Biochemist: The target is a TrmB transcriptional regulator from Halobacteria, possibly just one domain: MGTPPSTAETFECPSCGNLGFGRGEIVCCDRPMERVADTDVGVTQPELDDVMRSVFGMSETELDICLCVMEGGEQTVSELAEQVEYDRSVVSRHLNHLAELGVVDKHRRLLKEGGQVYIYAPNDPDAVRHTLAGAFVTWAREALSLIDSLSREKTEAMVDRETEDAQWRIYQE

The starting nanobody, numbered sequentially along its chain, is: QVQLQESGGGLVQAGGSLRLSCAASGSVSLIYAITWYRQAPGKQREWVATMDFLFFTNYASSVEGRFTLSRDNAKNTVYLQMNSLKPEDTAVYYCNLRKRKTDYWGQGTQVTVSS

This is the structural model for those sequences.
């Protein structure tokens, strides 16, 4: 079945050859980059599970917990553990990671009998979207550096190694 | 395991509004996304709108600004508010619910927009 179309487009700088992607106009070398067609090389279509695991380190278990928070709203670790049928320690670890990612919000609540409990709730969707998109861009930059290092390694093995670094490419959201 | 029921279709004049509902029953937890598709006679099914589990909504360019998704978690129901309807919006509208390994489909609801 078809996937939702993306509004982001791919661009190339006509001056330096840098690639970028994003919405609207992107500027490189003091001029607008030019829109280019997608690469001829087939890429695997991303699946949600794979993206969440590869980019954010979010396991299937953590995604289940995330979905339960999004569906149910404000909950304690105990309530979530009963719902997802995982140990409290497992649930707590994953909730802390989701809070670190900014997907859920963590608060303390004072109990009538004294003591405190942590509650977790969905964060604002626009804030989550912005944070996850930014993290993905950071991940992509690091992934490209790995690819660039591979290309540079082959070049250095065949020719002079006096070149200090590879050409940087510009990427935008 | 999951059953989807679309409702709210019907006949409406151009410029009018309809609200489609997609009610889910059964094992309705752990939902990745809910998507509306439509299929006009003689045409291929086309994507209309998606709400993912983070409540992000995305719309086909042909309906953006006119259609709005919303969700009622208590009723396990997603709504598609369709405003400023055009004859081109005439189609059978289908609801799709995606879980990790399985897509579920409703039987569709007819929307007919007359001139």
């Amino acid at each position: 079945m078809g996937t939702p179309p993306s509004t982001a487009e791919t661009f190339e700088c006509p001056s330096c050859g840098n690639l970028g992607f994003g919405r609207g106009e992107i500027v490189c070398c003091d001029r607008p980059m030019e829109r280019v067609a997608d690469t001829d090389v087939g890429v695997t279509q991303p699946e949600l599970d794979d993206v969440m695991r590869s980019v954010f380190g979010m396991s299937e278990t953590e995604l289940d917990i995330c979905l339960c928070v999004m569906e149910g709203g404000e909950q304690t670790v105990s309530e979530l553990a009963e719902q997802v049928e995982y140990d409290r320690s497992v649930v707590s670890r994953h909730l802390n990671h989701l809070a670190e990612l900014g997907v859920v919000d963590k608060h303390r609540r004072l109990l009538k009998e004294g003591g405190q409990v942590y509650i977790y709730a969905p964060n604002d969707p626009d804030a989550v979207r912005h944070t996850l998109a930014g993290a993905f861009v950071t991940w992509a930059r690091e992934a490209l550096s790995l690819i660039d290092s591979l290309s540079r390694e082959k070049t250095e093995a065949m020719v002079d190694r006096e070149t200090e670094d590879a050409q940087w490419r510009i990427y935008q959201e | 395991q999951v059953q989807l029921q679309e409702s709210g279709g019907g006949l409406v004049q151009a410029g009018g509004s309809l609200r489609l509902s997609c009610a889910a029953s059964g094992s309705v937890s752990l939902i990745y996304a809910i998507t509306w598709y439509r299929q006009a006679p003689g045409k291929q099914r086309e994507w209309v709108a998606t709400m993912d589990f983070l409540f992000f909504t995305n719309y086909a360019s042909s309906v953006e600004g006119r259609f709005t998704l919303s969700r009622d978690n208590a009723k396990n129901t997603v709504y598609l508010q369709m405003n400023s309807l055009k004859p081109e919006d005439t189609a059978v509208y289908y609801c799709n619910l995606r879980k990790r390994k399985t897509d579920y489909w409703g039987q569709g609801t007819q929307v007919t927009v007359s001139s």

Where do they meet?

Structural biologist: On a mostly helical target surface, where hydrophobic Leu48, Met52, Leu63, Leu67 and Met70 lie among acidic Glu47, Asp49, Asp50, Glu60, Asp64 and Glu71. Every structure and binding effect here is computed, not measured. Each step modifies the parent, the best design so far.

Biochemist: What happens with the nanobody's isoleucine 31 to histidine in CDR1 and phenylalanine 56 to tyrosine in CDR2?

Structural biologist: Computed binding goes down sharply. In the parent, Ile31's backbone hydrogen-bonds to target Glu71, and Phe56 rests against target Pro125 and Arg129. The variant cannot be placed reliably, so contacts offer no explanation.

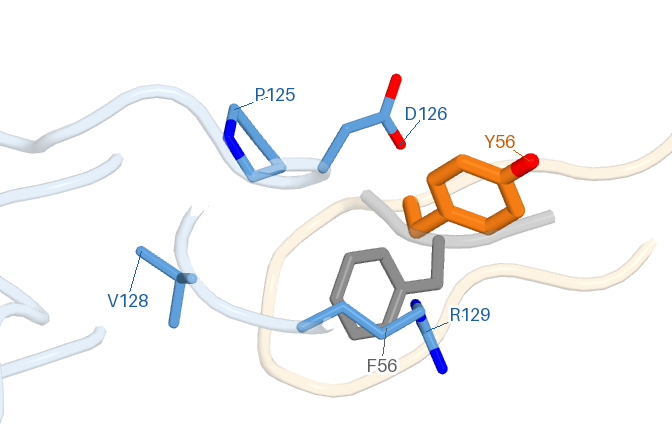
Phenylalanine 56 to tyrosine, with the old side chain gray, the new one orange, and target residues including Pro125 and Arg129 blue. The close-ups each come from a single predicted structure, whose polar contacts are dashed; some don't hold up in repeat predictions, and the text doesn't count them.

Biochemist: And phenylalanine 55 to arginine in CDR2, with arginine 98 to lysine in CDR3?

Structural biologist: Predicted binding is improved, making this the parent. Phe55 lay against target Met70, whereas Arg55 hydrogen-bonds to that residue's backbone. Lys98 keeps the salt bridge to target Glu47. An added positive charge plausibly suits this acidic surface, though either substitution could be responsible.

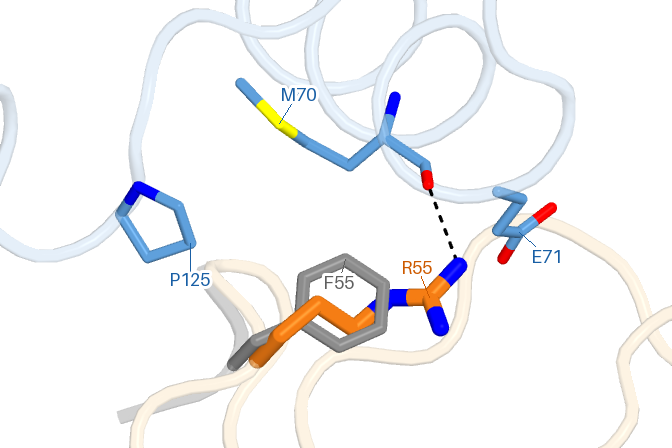
Phenylalanine 55 to arginine, near target Met70 and Glu71.

Biochemist: What about leucine 30 to glycine, with lysine 98 to arginine?

Structural biologist: Predicted affinity falls, and the parent stays. Glycine keeps the backbone hydrogen bond to target Glu71 but gives up leucine's packing against Asp64 and Leu67, a likely cost. Arg98 still pairs with target Glu47, while the nanobody's Arg100 loses its bridge to target Asp49.

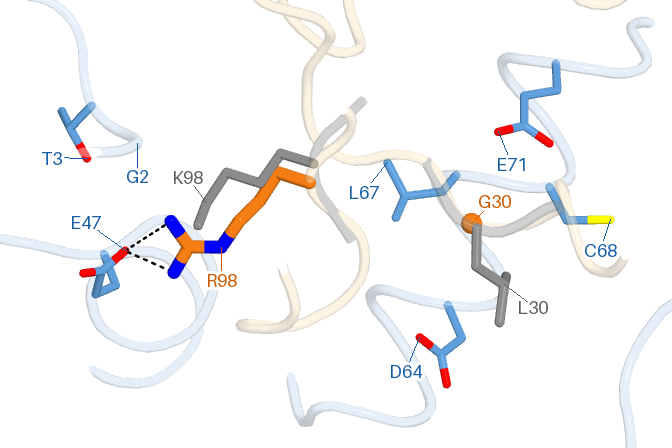
Leucine 30 to glycine and lysine 98 to arginine, with target Glu47, Asp64 and Leu67.

Biochemist: Serine 29 to lysine, leucine 30 to asparagine and threonine 50 to leucine?

Structural biologist: The calculation strongly disfavors them. Lys29, like serine, only grazes target Glu71, and Leu50 makes fuller contact with target Pro4. Asn30 retains target Leu67 but loses Asp64 and the Glu71 hydrogen bond. A polar amide may replace leucine poorly here.

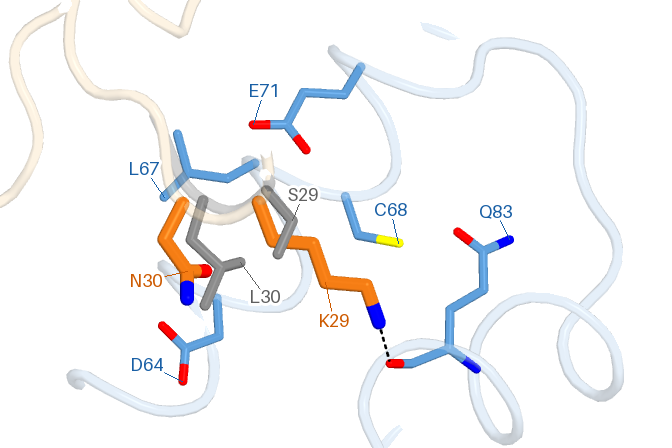
Leucine 30 to asparagine and serine 29 to lysine, near target Asp64, Leu67 and Glu71.

Biochemist: How about leucine 30 to arginine and phenylalanine 53 to asparagine?

Structural biologist: Predicted binding is greatly reduced, and no dependable arrangement emerges. The parent's Phe53 covers target Leu48, Leu63, Cys66 and Leu67, and Leu30 also touches Leu67. Making both polar presumably leaves that greasy patch without a partner.

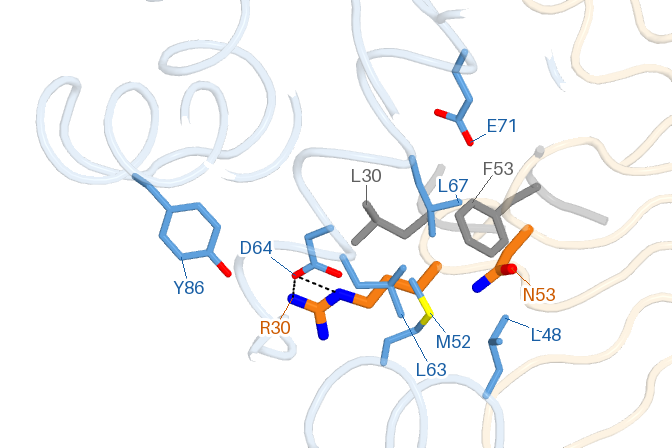
Leucine 30 to arginine and phenylalanine 53 to asparagine, by target Leu48, Leu63 and Leu67.

Biochemist: Take tyrosine 32 to arginine, phenylalanine 56 to tyrosine and aspartate 103 to tyrosine.

Structural biologist: Computed binding goes up, and all three carry forward. Tyr32 lay on the target's leucines. Arg32 keeps Leu63, forms salt bridges with Asp49, Glu60 and Asp64, and hydrogen-bonds to Glu60's backbone. Tyr56 trades contact with target Arg129 for packing and a hydrogen bond at Pro125. Tyr103 packs and hydrogen-bonds with target Glu47, where aspartate had no stable contact. Charge matching probably helps, but the nanobody also shifts, so credit cannot be assigned.

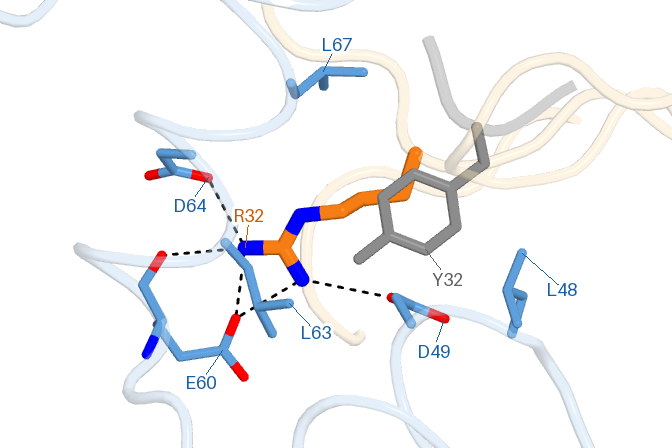
Tyrosine 32 to arginine, among target Asp49, Glu60, Leu63 and Asp64.

Biochemist: Then arginine 32 to lysine, with tyrosine 56 to phenylalanine?

Structural biologist: That is predicted to weaken binding. Of the three target acids, Lys32 bridges only Asp49, perhaps because one amino group cannot span what arginine's broad guanidinium does. Phe56 packs against target Pro125, Val128 and Arg129 but lacks the hydrogen-bonding hydroxyl.

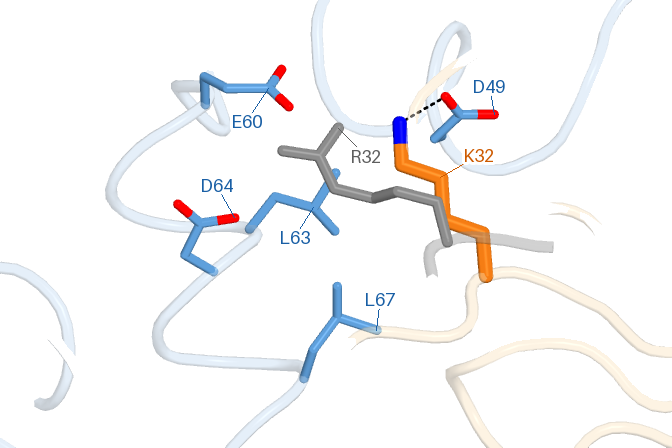
Arginine 32 to lysine, with target Asp49, Glu60 and Asp64.

Biochemist: Suppose we combine arginine 32 to tyrosine and arginine 55 to phenylalanine.

Structural biologist: Predicted affinity falls steeply. Tyr32 returns to the target's leucines, forfeiting the salt bridges. Arg55, which pairs with target Glu71 in this parent, gives way to a ring that merely brushes Met70. The nanobody shifts, possibly because both charged anchors are gone.

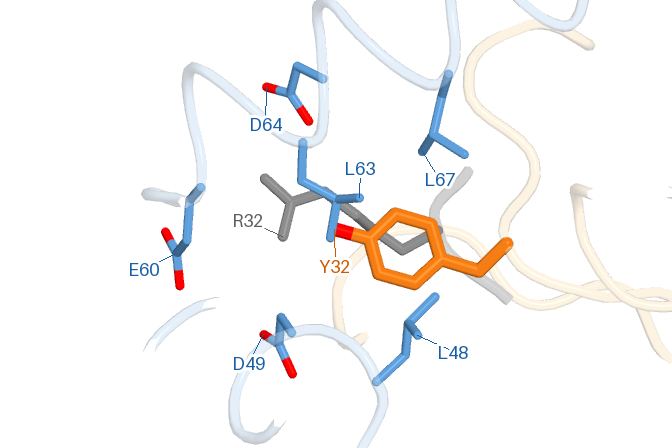
Arginine 32 to tyrosine, beside target Leu48, Asp49, Leu63 and Leu67.

Biochemist: Arginine 32 to tyrosine, phenylalanine 53 to leucine and tyrosine 103 to asparagine?

Structural biologist: These are heavily disfavored by the calculation. They alter residues holding the target's acidic cluster, hydrophobic patch and Glu47 all at once. Without a trustworthy model of the complex, their effects cannot be separated.

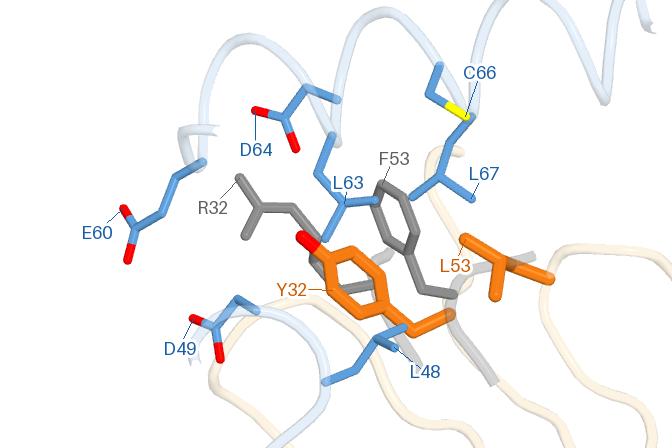
Arginine 32 to tyrosine and phenylalanine 53 to leucine, near target Leu48, Asp49 and Leu63.

Biochemist: Within CDR3, what of lysine 98 to arginine and tyrosine 103 to asparagine?

Structural biologist: Computed binding goes down a long way. The parent's Lys98 bridges target Glu47, Asp49 and Asp50, while arginine reaches only the first two. Asn103, probably too short, loses tyrosine's hold on Glu47.

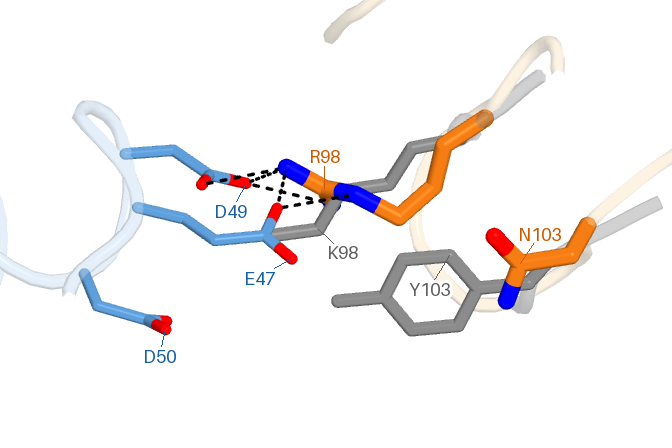
Lysine 98 to arginine and tyrosine 103 to asparagine, with target Glu47, Asp49 and Asp50.

Biochemist: And arginine 55 to phenylalanine, with tyrosine 103 to arginine?

Structural biologist: Predicted binding is reduced. Phe55 exchanges the salt bridge with target Glu71 for packing on Met70. Arg103 forms a bridge to target Glu47, replacing tyrosine's packing and hydrogen bond. The net charge is the same, which suggests that placement matters.

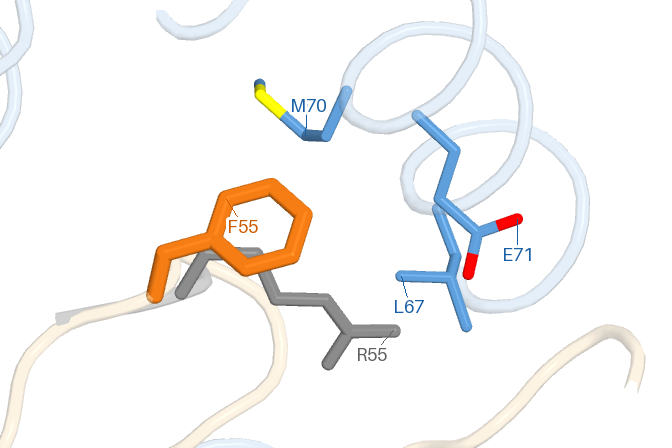
Arginine 55 to phenylalanine, beside target Met70 and Glu71.

Biochemist: What follows from aspartate 52 to methionine and lysine 98 to histidine?

Structural biologist: Predicted affinity falls markedly. Met52 on the nanobody touches target Leu48, as aspartate did. His98 contacts target Leu48 and hydrogen-bonds to Asp49, but it is mostly uncharged and makes none of lysine's salt bridges. That loss may explain the result and an accompanying shift in position.

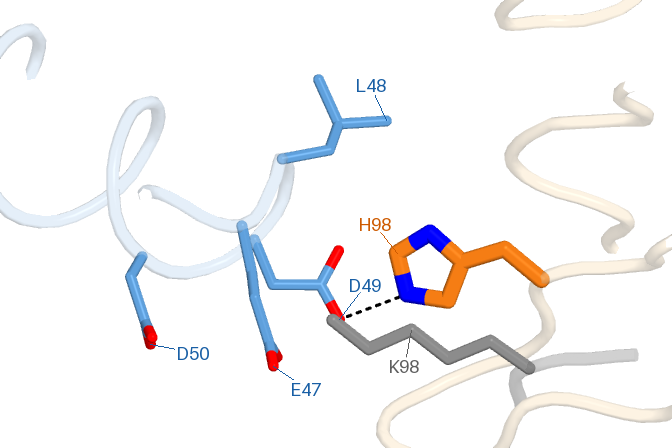
Lysine 98 to histidine, near target Glu47, Asp49 and Asp50.

Biochemist: Consider leucine 30 to aspartate, arginine 32 to glutamate and tyrosine 103 to methionine.

Structural biologist: The calculation disfavors this step. Asp30 sits near target Asp64 and Glu32 near target Glu47, where repulsion is likely. Arginine's bridges disappear, Met103 finds no lasting contact, and the nanobody moves. The contacts don't explain why the drop is smaller than in the steps restoring Tyr32.

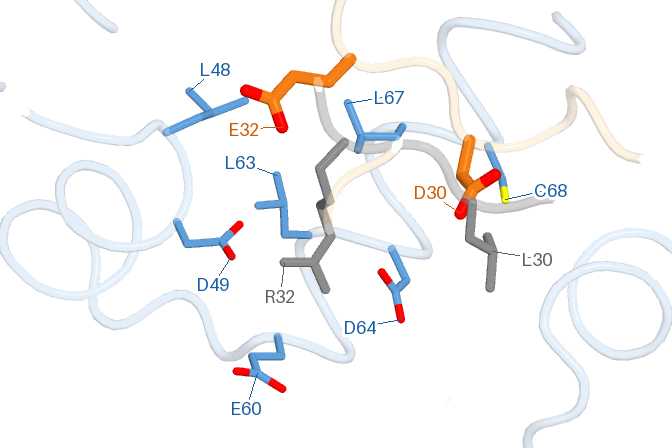
Arginine 32 to glutamate and leucine 30 to aspartate, with target Asp49, Glu60 and Asp64.

Biochemist: Isoleucine 31 to tyrosine, with arginine 32 to phenylalanine?

Structural biologist: This pair is predicted to weaken binding greatly, and the complex is too uncertain to read. The parent's Ile31 only skims target Leu67. Phenylalanine cannot reproduce Arg32's salt bridges, though the added bulk at 31 could also matter.

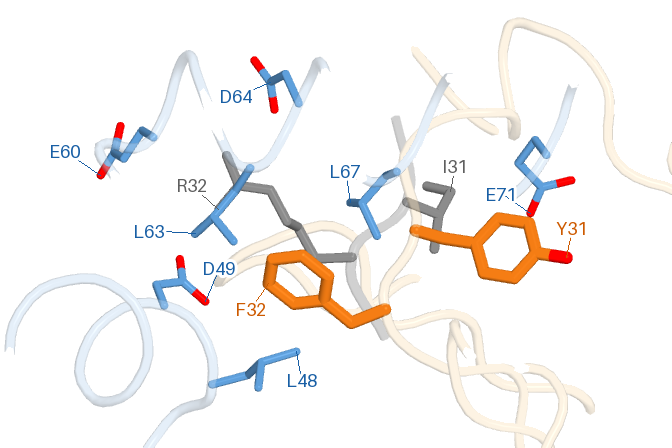
Arginine 32 to phenylalanine and isoleucine 31 to tyrosine, near target Asp49, Asp64 and Leu67.

Biochemist: In CDR2, phenylalanine 53 to isoleucine and threonine 57 to isoleucine?

Structural biologist: Predicted affinity rises, giving a new parent. Ile53 keeps target Leu48, Asp49, Leu63 and Leu67 but lets go of Met52 and Cys66. Neither residue at 57 steadily touches the target, and the nanobody's Arg55 gains packing against target Glu71. A smaller hydrophobic side chain may fit better, but the contacts don't settle it.

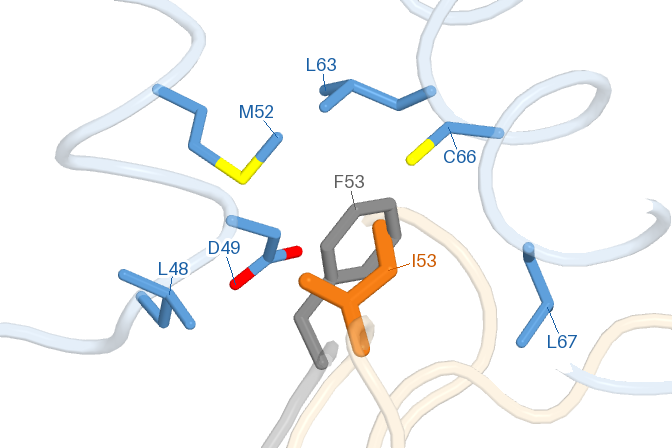
Phenylalanine 53 to isoleucine, against target Leu48, Leu63 and Leu67.

Biochemist: And leucine 54 to isoleucine, with tyrosine 103 to serine?

Structural biologist: Computed binding goes down substantially. Leu54 nestles against target Leu48, Met52 and Met70, whereas isoleucine, branching nearer the backbone, contacts Val128 instead. Ser103 loses target Glu47. Either change could account for the drop.

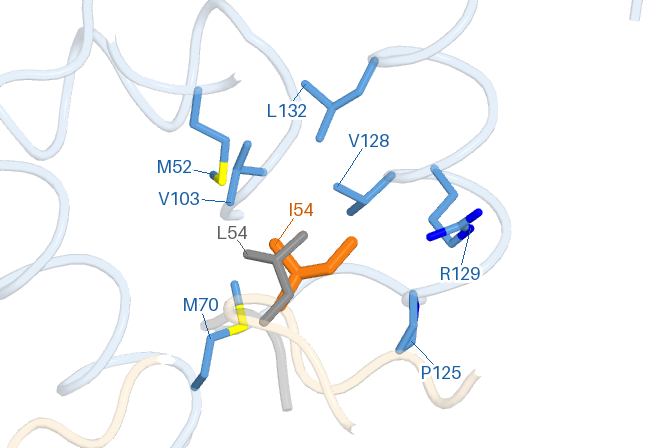
Leucine 54 to isoleucine, among target Met52, Met70 and Val128.

Biochemist: Which design comes out best overall?

Structural biologist: The parent carrying Arg32, Ile53, Arg55, Tyr56, Ile57, Lys98 and Tyr103. Its predicted binding is far stronger than the starting design's, and its interface is modelled with confidence: QVQLQESGGGLVQAGGSLRLSCAASGSVSLIRAITWYRQAPGKQREWVATMDILRYINYASSVEGRFTLSRDNAKNTVYLQMNSLKPEDTAVYYCNLKKRKTYYWGQGTQVTVSS

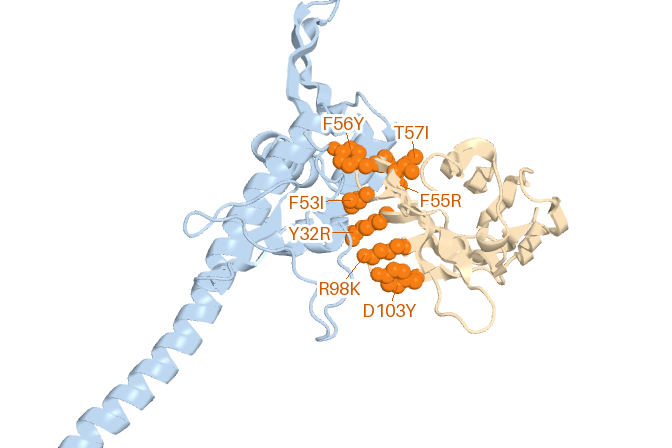
The final complex, with the target pale blue, the nanobody pale orange, and side chains that differ from the start as orange spheres.

Biochemist: So what does this target want from a binder?

Structural biologist: The predictions favor a hydrophobic center surrounded by well-placed positive charges, though no substitution appears alone. The nanobody's Leu30, Ile53 and Leu54 cover the patch formed by target Leu48, Met52, Leu63, Leu67 and Met70. Around them, the calculation prefers arginine at 32 for target Asp49, Glu60 and Asp64, arginine at 55 for Glu71, and lysine at 98 for Glu47, Asp49 and Asp50. The nanobody's Arg71, Arg100 and Lys101 add further salt bridges, while its tyrosines at 56 and 103 meet target Pro125 and Glu47.

The predictions argue against glycine or polar residues at 30, asparagine at 53, acids facing the target's acids, aromatic rings replacing the arginines at 32 and 55, and short side chains at 103. Even swaps between lysine and arginine, or leucine and isoleucine, change the modelled contacts, so shape deserves as much attention as charge.